Side-chain substitutions in a nanobody against a Burkholderia RNA-binding protein

A surface that mixes charged, nonpolar and backbone groups poses a difficult chemical problem, because a binder must cover the nonpolar parts without depriving the polar ones of water or a hydrogen-bonding partner. The surface considered here belonged to an RNA-binding protein from an unclassified Burkholderia, possibly to just one domain of it, and the binder was a 113-residue nanobody. All structures and binding effects described below were computed, and none was measured.

Target sequence: MSDQTMPGVPGMVSIGRNTAMRLMIGNLPPDTSDEDLREFVNKYMPVEFASITHIDVEGEHPSVLLEVCGAEHVLLAEMQRRFHHLYWKGCELTAHVMLFSE

Starting nanobody: EVQLVESGGGVVQPGGSLRLSCVASRIDVSRYGMAWYRQTPGNQRDWLATIAPDDGTSYADSVKGRFTVSRDNAKNTVYLQMNSLRPEDTALYYCRDGMYGYWGQGTLVTVSS

Predicted structure:
């Protein structure tokens, strides 16, 4: 149940959900380093990463989940638009904005 | 020595305009994305605008239609034209480069009546 503070219920703090937005970049070259990734992303969209989470590192097509400091939806959407289907180091990348509920 | 130097800040009334400059040294602003951010005390830096190497621009919703990012490659300078300024635009403004991730020292914009 999504609540704001409601009239008539004093002292009750509604528990809101925090929706975190992250960018998933997939189909990366094997052994992509964090530094290579930062250089690549920042060449187009200068951002500071809050976190880089590696997904499927054992697979042939690893992914990363990026959390960007101070991000708004429009920033992440522009990053998705720029990186989705972009060829990098011989791989055609995927990029998707992901919504996570806390 | 690599530096980003912001300038052009000042005190303006609501509805006024300012143009900020970010002069870069030892970083080619034509080959890398450049971005503007702002910060109020006690808060993280908020992204405002980016200009990409292909001259594509993007803006935060809070400034879209009022702010314009641009670049002068001959002067190795990035600009932020700020129109229709509001009191909530009061902040320290920074540029950030896409090659090294440096920040300038910032330039203060104060919007007050």
């Amino acid at each position: 149940m999504s609540d704001q503070t409601m009239p008539g219920v004093p002292g009750m703090v509604s528990i809101g959900r925090n929706t975190a937005m992250r960018l998933m970049i997939g189909n990366l070259p094997p052994d992509t380093s964090d530094e290579d990734l930062r250089e690549f992303v920042n060449k187009y969209m200068p951002v500071e990463f809050a976190s880089i989470t590696h997904i499927d590192v054992e697979g042939e097509h690893p992914s990363v989940l990026l959390e960007v400091c101070g991000a708004e939806h429009v920033l992440l959407a522009e990053m998705q638009r720029r990186f989705h289907h972009l060829y990098w180091k011989g791989c055609e990348l995927t990029a998707h904005v992901m919504l996570f509920s806390e | 020595e690599v530096q980003l130097v912001e300038s052009g800040g000042g005190v303006v009334q609501p509805g006024g305009s300012l143009r900020l400059s970010c002069v870069a040294s030892r970083i080619d602003v034509s080959r890398y994305g450049m971005a503007w951010y702002r910060q109020t005390p006690g808060n993280q830096r908020d992204w405002l605008a980016t200009i990409a190497p292909d001259d594509g621009t993007s803006y935060a919703d809070s400034v879209k239609g009022r702010f314009t990012v641009s670049r002068d490659n001959a002067k190795n300078t990035v600009y932020l034209q700020m129109n229709s300024l509001r009191p909530e635009d009061t902040a320290l403004y920074y540029c950030r480069d896409g090659m090294y991730g440096y920040w300038g020292q910032g330039t203060l914009v104060t919007v007050s009546s």

Residues were numbered sequentially along each chain, not by an antibody convention. On the target, a helical stretch from Asn42 to Tyr44 led into a loop bearing Met45 and Pro46, while another helical segment presented Val74, Leu75, Glu78, Arg81 and Arg82. The nanobody met this site with framework residues and its three binding loops, CDR1, CDR2 and CDR3. Each mutant was made from the best design so far, called the reference, and compared with it.

(1) G56W, in CDR2, was predicted to strengthen binding. Glycine had only grazed the target's Arg82, whereas tryptophan lay against Met45, Arg81 and Arg82. A broad indole ring suits both methionine and the flat charged ends of arginines, and probably covered surface that glycine had left bare. The nanobody's Gln44 also gained a hydrogen bond to the backbone of target Gly70. This mutant became the reference.

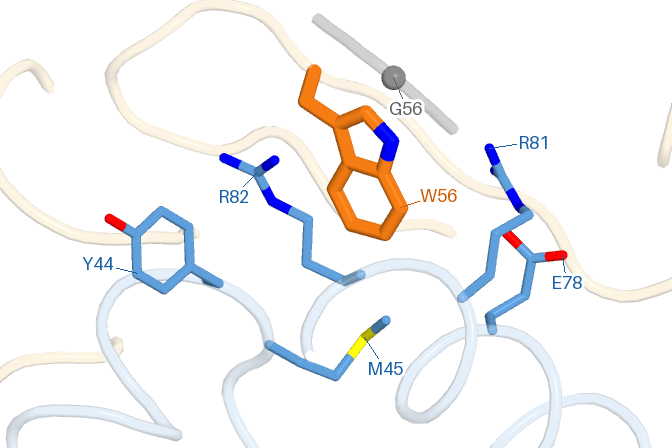
G56W beside target Tyr44, Met45, Glu78, Arg81 and Arg82, with the old side chain gray, the new one orange and the target's residues blue. Throughout, dashed lines are the polar contacts of just the one model drawn; the text counts only contacts that most of the models share.

(2) T57N, next along CDR2, left predicted binding essentially unchanged. Threonine had brushed the target's Arg81, and asparagine made no lasting contact, so little seemed to be at stake in this exchange of polar side chains. The reference was retained.

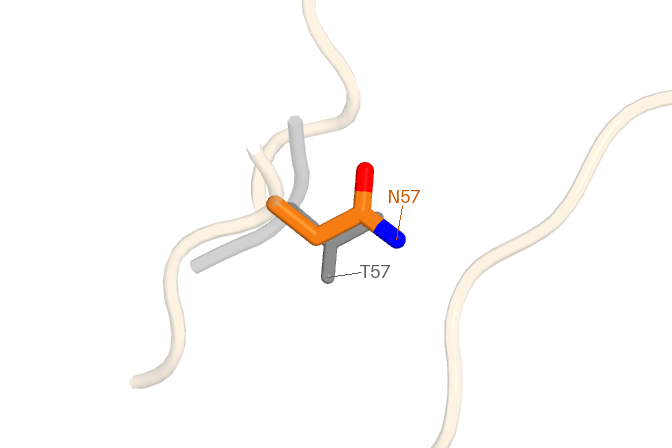
T57N, with no target residue near enough to be drawn.

(3) A35S, in CDR1, was computed to be unfavorable. Serine rested against the target's Pro46 as alanine had, but brought a hydroxyl to a nonpolar ring that could not hydrogen-bond with it. That mismatch may have outweighed a new hydrogen bond between the nanobody's Ser58 and target Glu78. Alanine was kept.

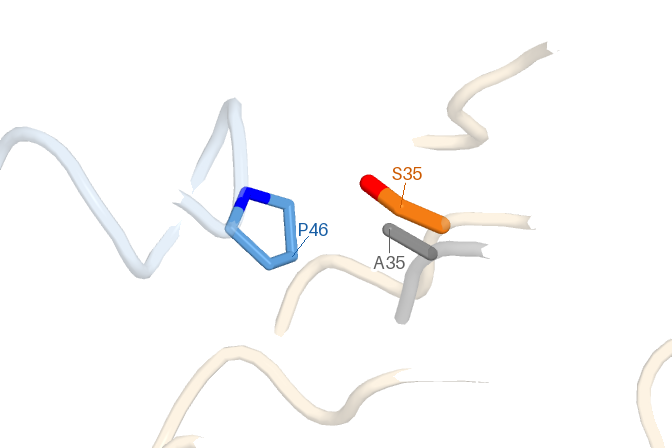
A35S beside target Pro46.

(4) The A35M mutant was predicted to bind far worse. Alanine's contact with target Pro46 could not be compared with methionine's, because the complex could no longer be modelled reliably. Methionine is nonpolar but much longer, so a lack of room was the likely cause. Together with the serine mutant, this suggested a position best filled by something both small and nonpolar.

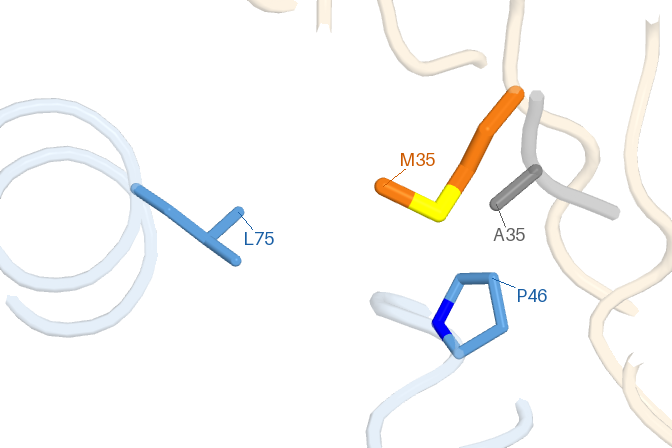
A35M with target Pro46 and Leu75.

(5) G33Y, also in CDR1, was predicted to weaken binding severely and was discarded. Glycine had formed a main-chain hydrogen bond with the backbone of the target's Lys43, while the tyrosine mutant had no dependable placement on the target. Such a bond draws two chains close together, probably too close to admit an aromatic ring.

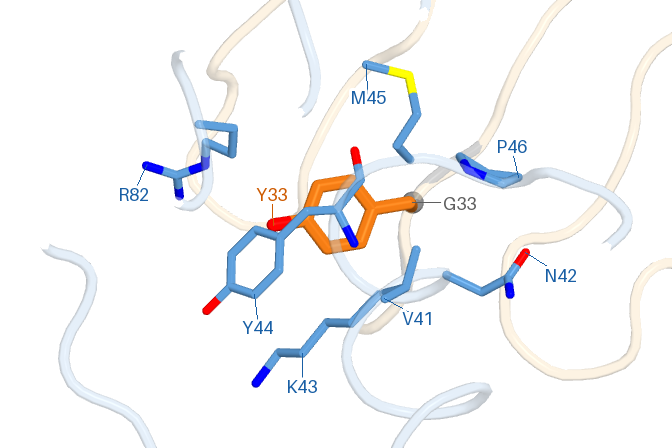
G33Y laid onto the earlier design's pose, among target residues Val41 to Pro46 and Arg82.

(6) G33A was computed to be unfavorable. Alanine preserved the backbone bond to target Lys43 and added contacts with Tyr44 and Pro46. Elsewhere, the nanobody's Tyr32 reached Lys43, but its Gln44 lost the bond to target Gly70. The added contacts brought no net benefit, perhaps because even a methyl group disturbed the close approach of the chains. Glycine stayed.

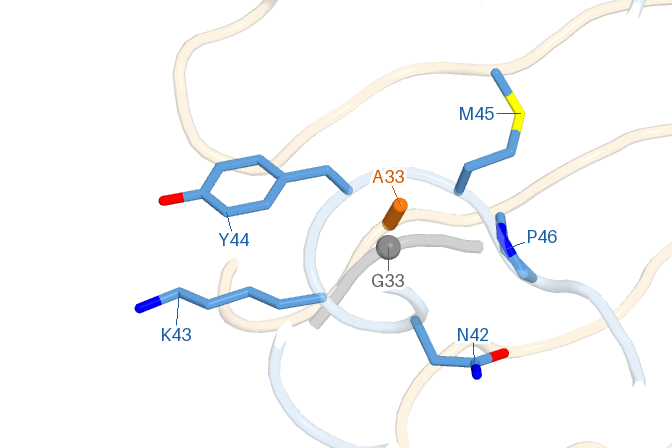
G33A beside target residues Asn42 to Pro46.

(7) With A52L, in CDR2, the nanobody was predicted to bind much worse. Alanine had sat against the target's Tyr44, but no trustworthy arrangement of the complex emerged with leucine. Although leucine often pairs well with aromatic rings, its branched side chain presumably exceeded the available space. The reference stood.

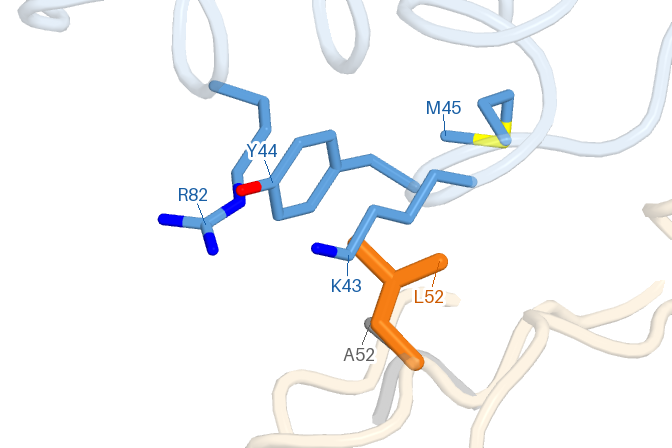
A52L laid onto the earlier design's pose, with target Lys43, Tyr44, Met45 and Arg82.

(8) T50Q, in CDR2, was computed to be strongly unfavorable and was dropped. The compact threonine had nestled against the target's Met45, whereas the glutamine mutant's position on the target was too uncertain for its contacts to be read. The longer side chain may have had nowhere to put its amide.

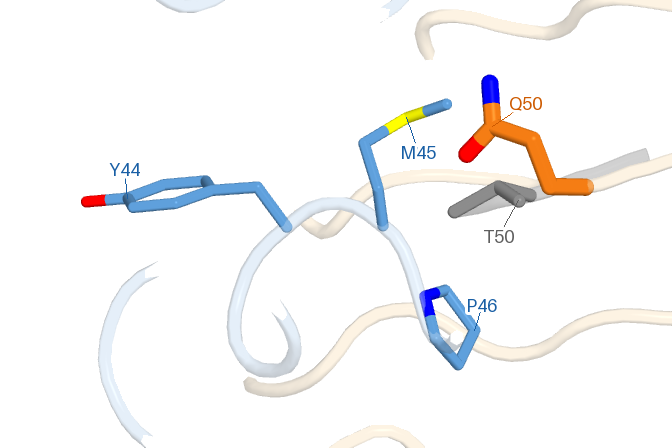
T50Q with target Tyr44, Met45 and Pro46.

(9) W56S was predicted to weaken binding greatly. Serine hydrogen-bonded to the target's Arg82 through both side chain and backbone, but gave up the ring's contacts with Met45 and Arg81, and the nanobody's Asp54 lost its salt bridge to Arg82. Its Trp47 gained contact with target Val74, and its Ser58 bonded to target Glu78. These gains apparently could not replace broad coverage and an ion pair, and tryptophan was retained.

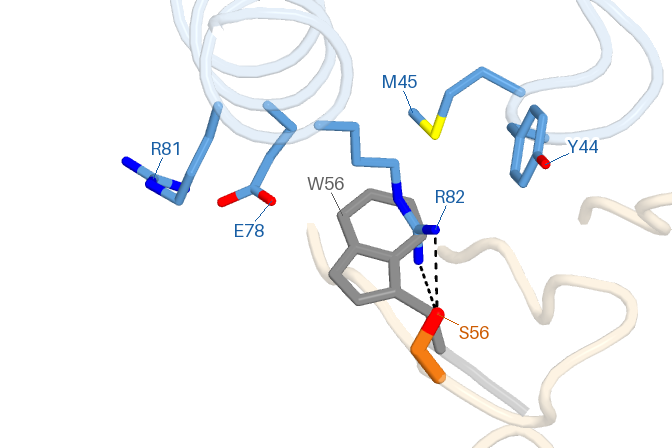
W56S with target Tyr44, Met45, Glu78, Arg81 and Arg82.

(10) The Y100R mutant, altered in CDR3, was predicted to bind better and became the reference. Neither tyrosine nor arginine touched the target consistently, and the only gain was a contact between the nanobody's Pro53 and target Tyr44. An indirect effect on loop shape or overall charge was possible, but the contacts did not explain the result.

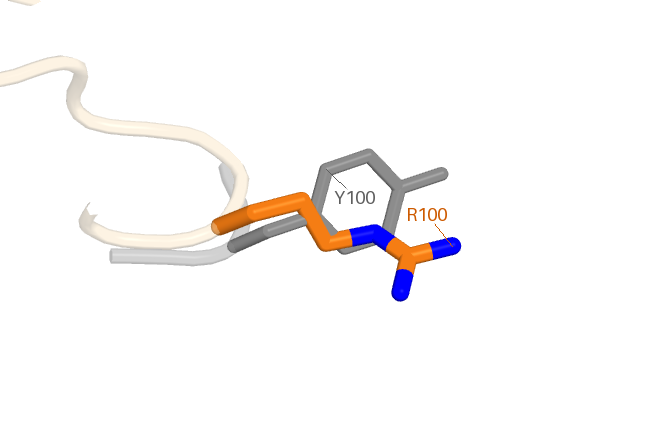
Y100R, with no target residue within drawing range.

(11) T50N was computed to be about neutral and was not adopted. Asparagine kept threonine's contact with target Met45 and added a hydrogen bond to the backbone of Tyr44. The nanobody's Trp56 traded target Arg81 for Tyr44 and Glu78, while its Trp47 left Glu78 and its Pro53 left Tyr44, so gains and losses may have cancelled. Because asparagine is one methylene shorter than glutamine, the limit at this position appeared to be length more than polarity.

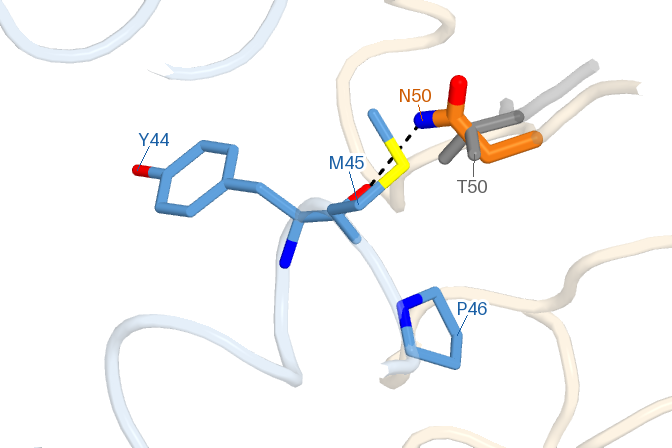
T50N with target Tyr44, Met45 and Pro46.

(12) S58V, in CDR2, was predicted to weaken binding. Valine still touched the target's Glu78, but the nanobody's Trp47 lost contact with that residue and its Trp56 with target Arg81. A branched hydrocarbon is a poor neighbor for a carboxylate and may also have nudged the nearby rings. Serine was kept.

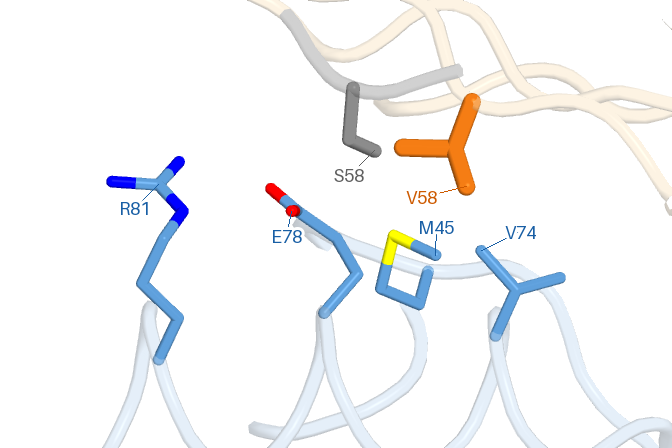
S58V with target Met45, Val74, Glu78 and Arg81.

(13) The CDR2 mutant P53Q was predicted to bind worse and was set aside. Proline had leaned on the target's Lys43 and Tyr44. Glutamine stayed against Lys43 and formed a backbone-to-backbone hydrogen bond with it, but lost Tyr44. The nanobody's Gly33 gained a main-chain bond to target Asn42, while its Trp56 lost target Arg81. The new bonds seemingly did not repay the lost side-chain contacts.

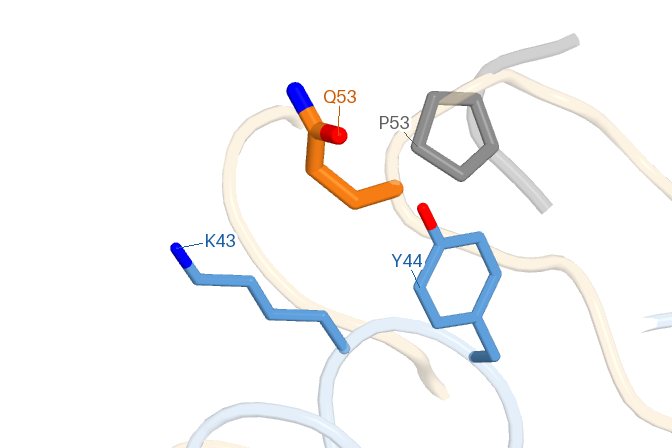
P53Q beside target Lys43 and Tyr44.

(14) R31K, in CDR1, made no appreciable difference to predicted binding. Arginine and lysine both merely skimmed the target's Lys43, consistent with a peripheral position where one positive side chain served as well as another. The reference did not change.

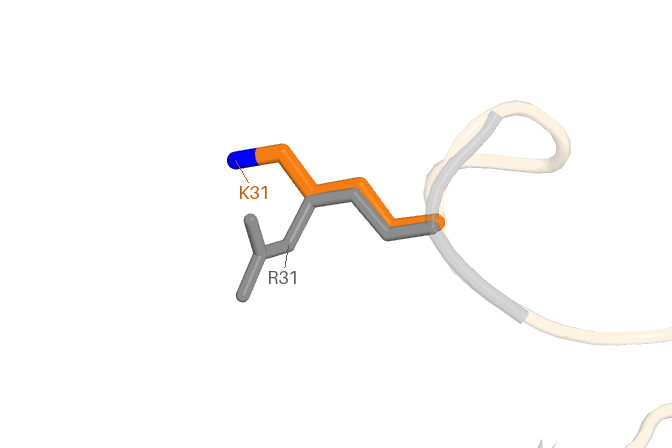
R31K, with no target residue close enough to appear.

(15) W56S, now in the reference carrying Arg100, was computed to be unfavorable. Tryptophan's contacts with target Arg81 and Arg82 gave way to a hydrogen bond with Arg82. The nanobody's Ser58 bonded to target Glu78, but its Trp47 lost Met45 and Glu78, and its Ala52 lost Tyr44. The ring thus seemed to support its neighbors' contacts as well as its own, and it was kept.

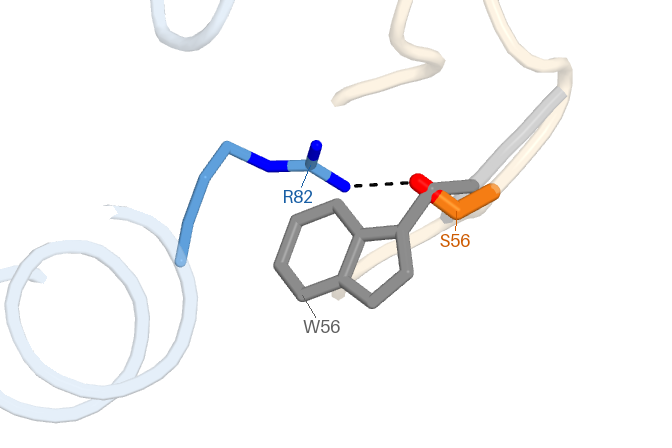
W56S beside target Arg82, with the old binder laid onto the new pose.

(16) P53H was predicted to strengthen binding. Histidine preserved proline's contacts with target Lys43 and Tyr44 while hydrogen-bonding to the Lys43 backbone through both main chain and side chain. The nanobody's Gly33 also bonded to the backbone of target Asn42. Glutamine had produced the same main-chain bonds, so histidine's advantage probably lay in a ring that could both stay against Tyr44 and supply a polar partner. This mutant became the reference.

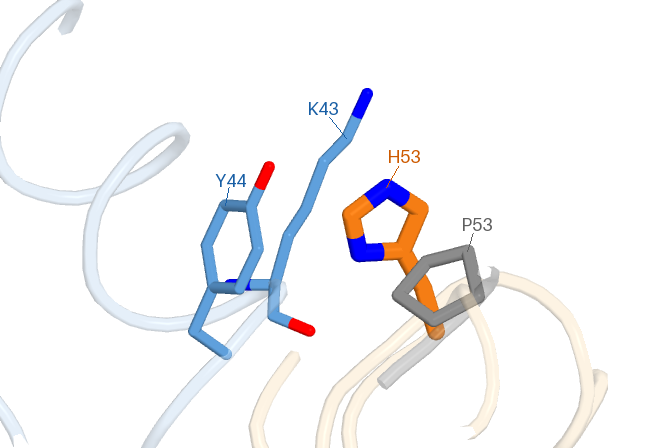
P53H beside target Lys43 and Tyr44.

(17) R31S was computed to be neither favorable nor unfavorable, and arginine remained. In place of arginine's glancing contact, the serine's backbone hydrogen-bonded to target Lys43, and the nanobody's Tyr32 settled against the same lysine. At the edge of an interface, where water competes for polar groups, such additions may be worth little.

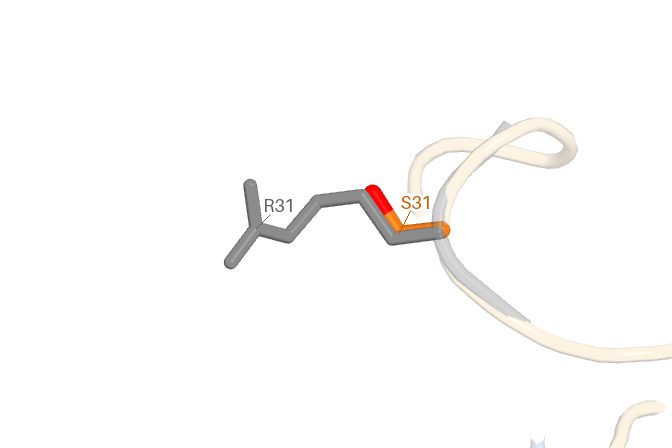
R31S, with no target residue lying close enough to be shown.

(18) A52L, introduced this time next to His53, was predicted to weaken binding sharply and was discarded. The nanobody shifted on the target, and leucine met Met45 and Arg82 instead of alanine's partner, Tyr44. The nanobody's Tyr32, Trp47 and Thr50 gained contacts with target Lys43, Glu72 and Pro46, respectively, and its Asp46 moved away from the like-charged Glu72. However, Gly33 lost its backbone bonds to target Asn42 and Lys43, suggesting that room for leucine came at the expense of main-chain pairing.

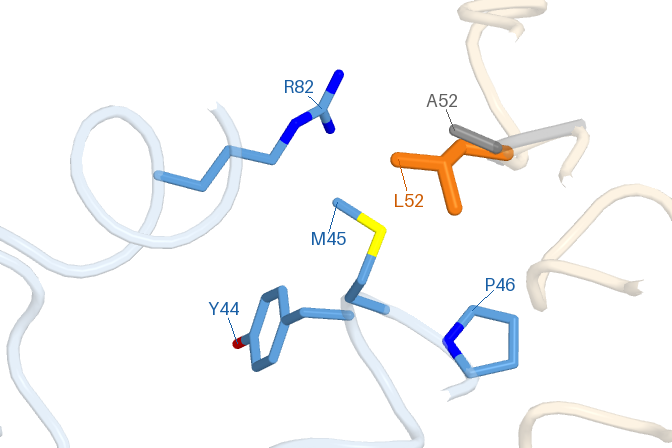
A52L with target Tyr44, Met45, Pro46 and Arg82, the old binder laid onto the new pose.

(19) In the reference carrying His53, W56S was predicted to bind far worse. Tryptophan had spanned target Met45, Glu78 and Arg82, whereas serine offered only a hydrogen bond to Arg82, and the salt bridge from the nanobody's Asp54 to that arginine disappeared. In every background tested, a small polar residue thus appeared to be a poor replacement for the indole.

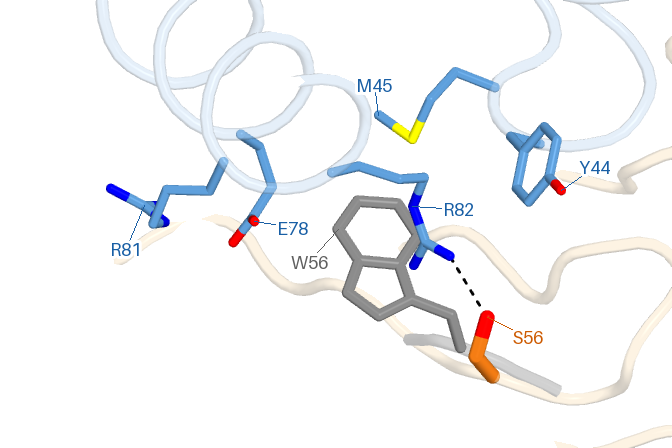
W56S with target Tyr44, Met45, Glu78, Arg81 and Arg82.

The best design overall was mutant 16, which combined G56W, Y100R and P53H. It was predicted to bind far better than the starting nanobody, and its interface was modelled with confidence.

Final nanobody: EVQLVESGGGVVQPGGSLRLSCVASRIDVSRYGMAWYRQTPGNQRDWLATIAHDDWTSYADSVKGRFTVSRDNAKNTVYLQMNSLRPEDTALYYCRDGMRGYWGQGTLVTVSS

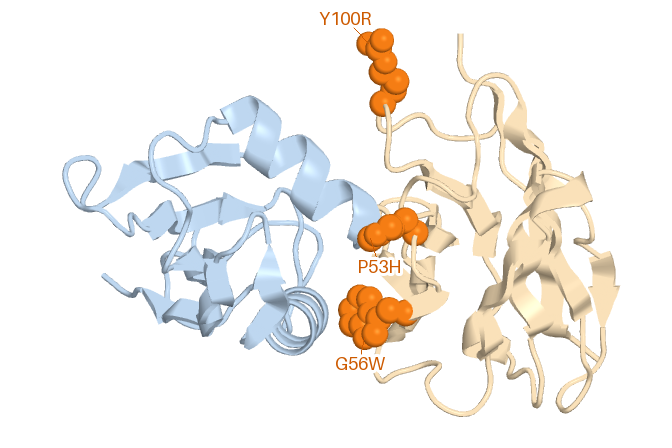
The whole final complex, with the target pale blue, the binder pale orange and the side chains that differ from the start shown as orange spheres.

The predictions favored a binder that paired closely with the target backbone at Asn42 and Lys43, using glycine at nanobody position 33 and histidine at 53, whose ring also met target Tyr44. They favored a large aromatic side chain, tryptophan, at 56 to cover target Met45, Glu78 and Arg82. Small residues suited the tight positions: alanine at 35 against target Pro46, alanine at 52 against Tyr44, threonine or asparagine at 50 against Met45, and serine at 58 beside Glu78. Arginine was preferred to tyrosine at 100 for no evident structural reason, while 31 and 57 tolerated the changes tried.

Other parts of the modelled interface were never varied. These included the nanobody's Asp54 paired with target Arg82, its Trp47 against Met45, Val74 and Leu75, and its Arg96 against Pro46, as well as a possible repulsion between its Asp46 and target Glu72. The predictions argued against added bulk at 33, 35 and 52, a long side chain at 50, a hydroxyl at 35, valine at 58, and giving up contact with the target's side chains at 53 or 56 in return for hydrogen bonds.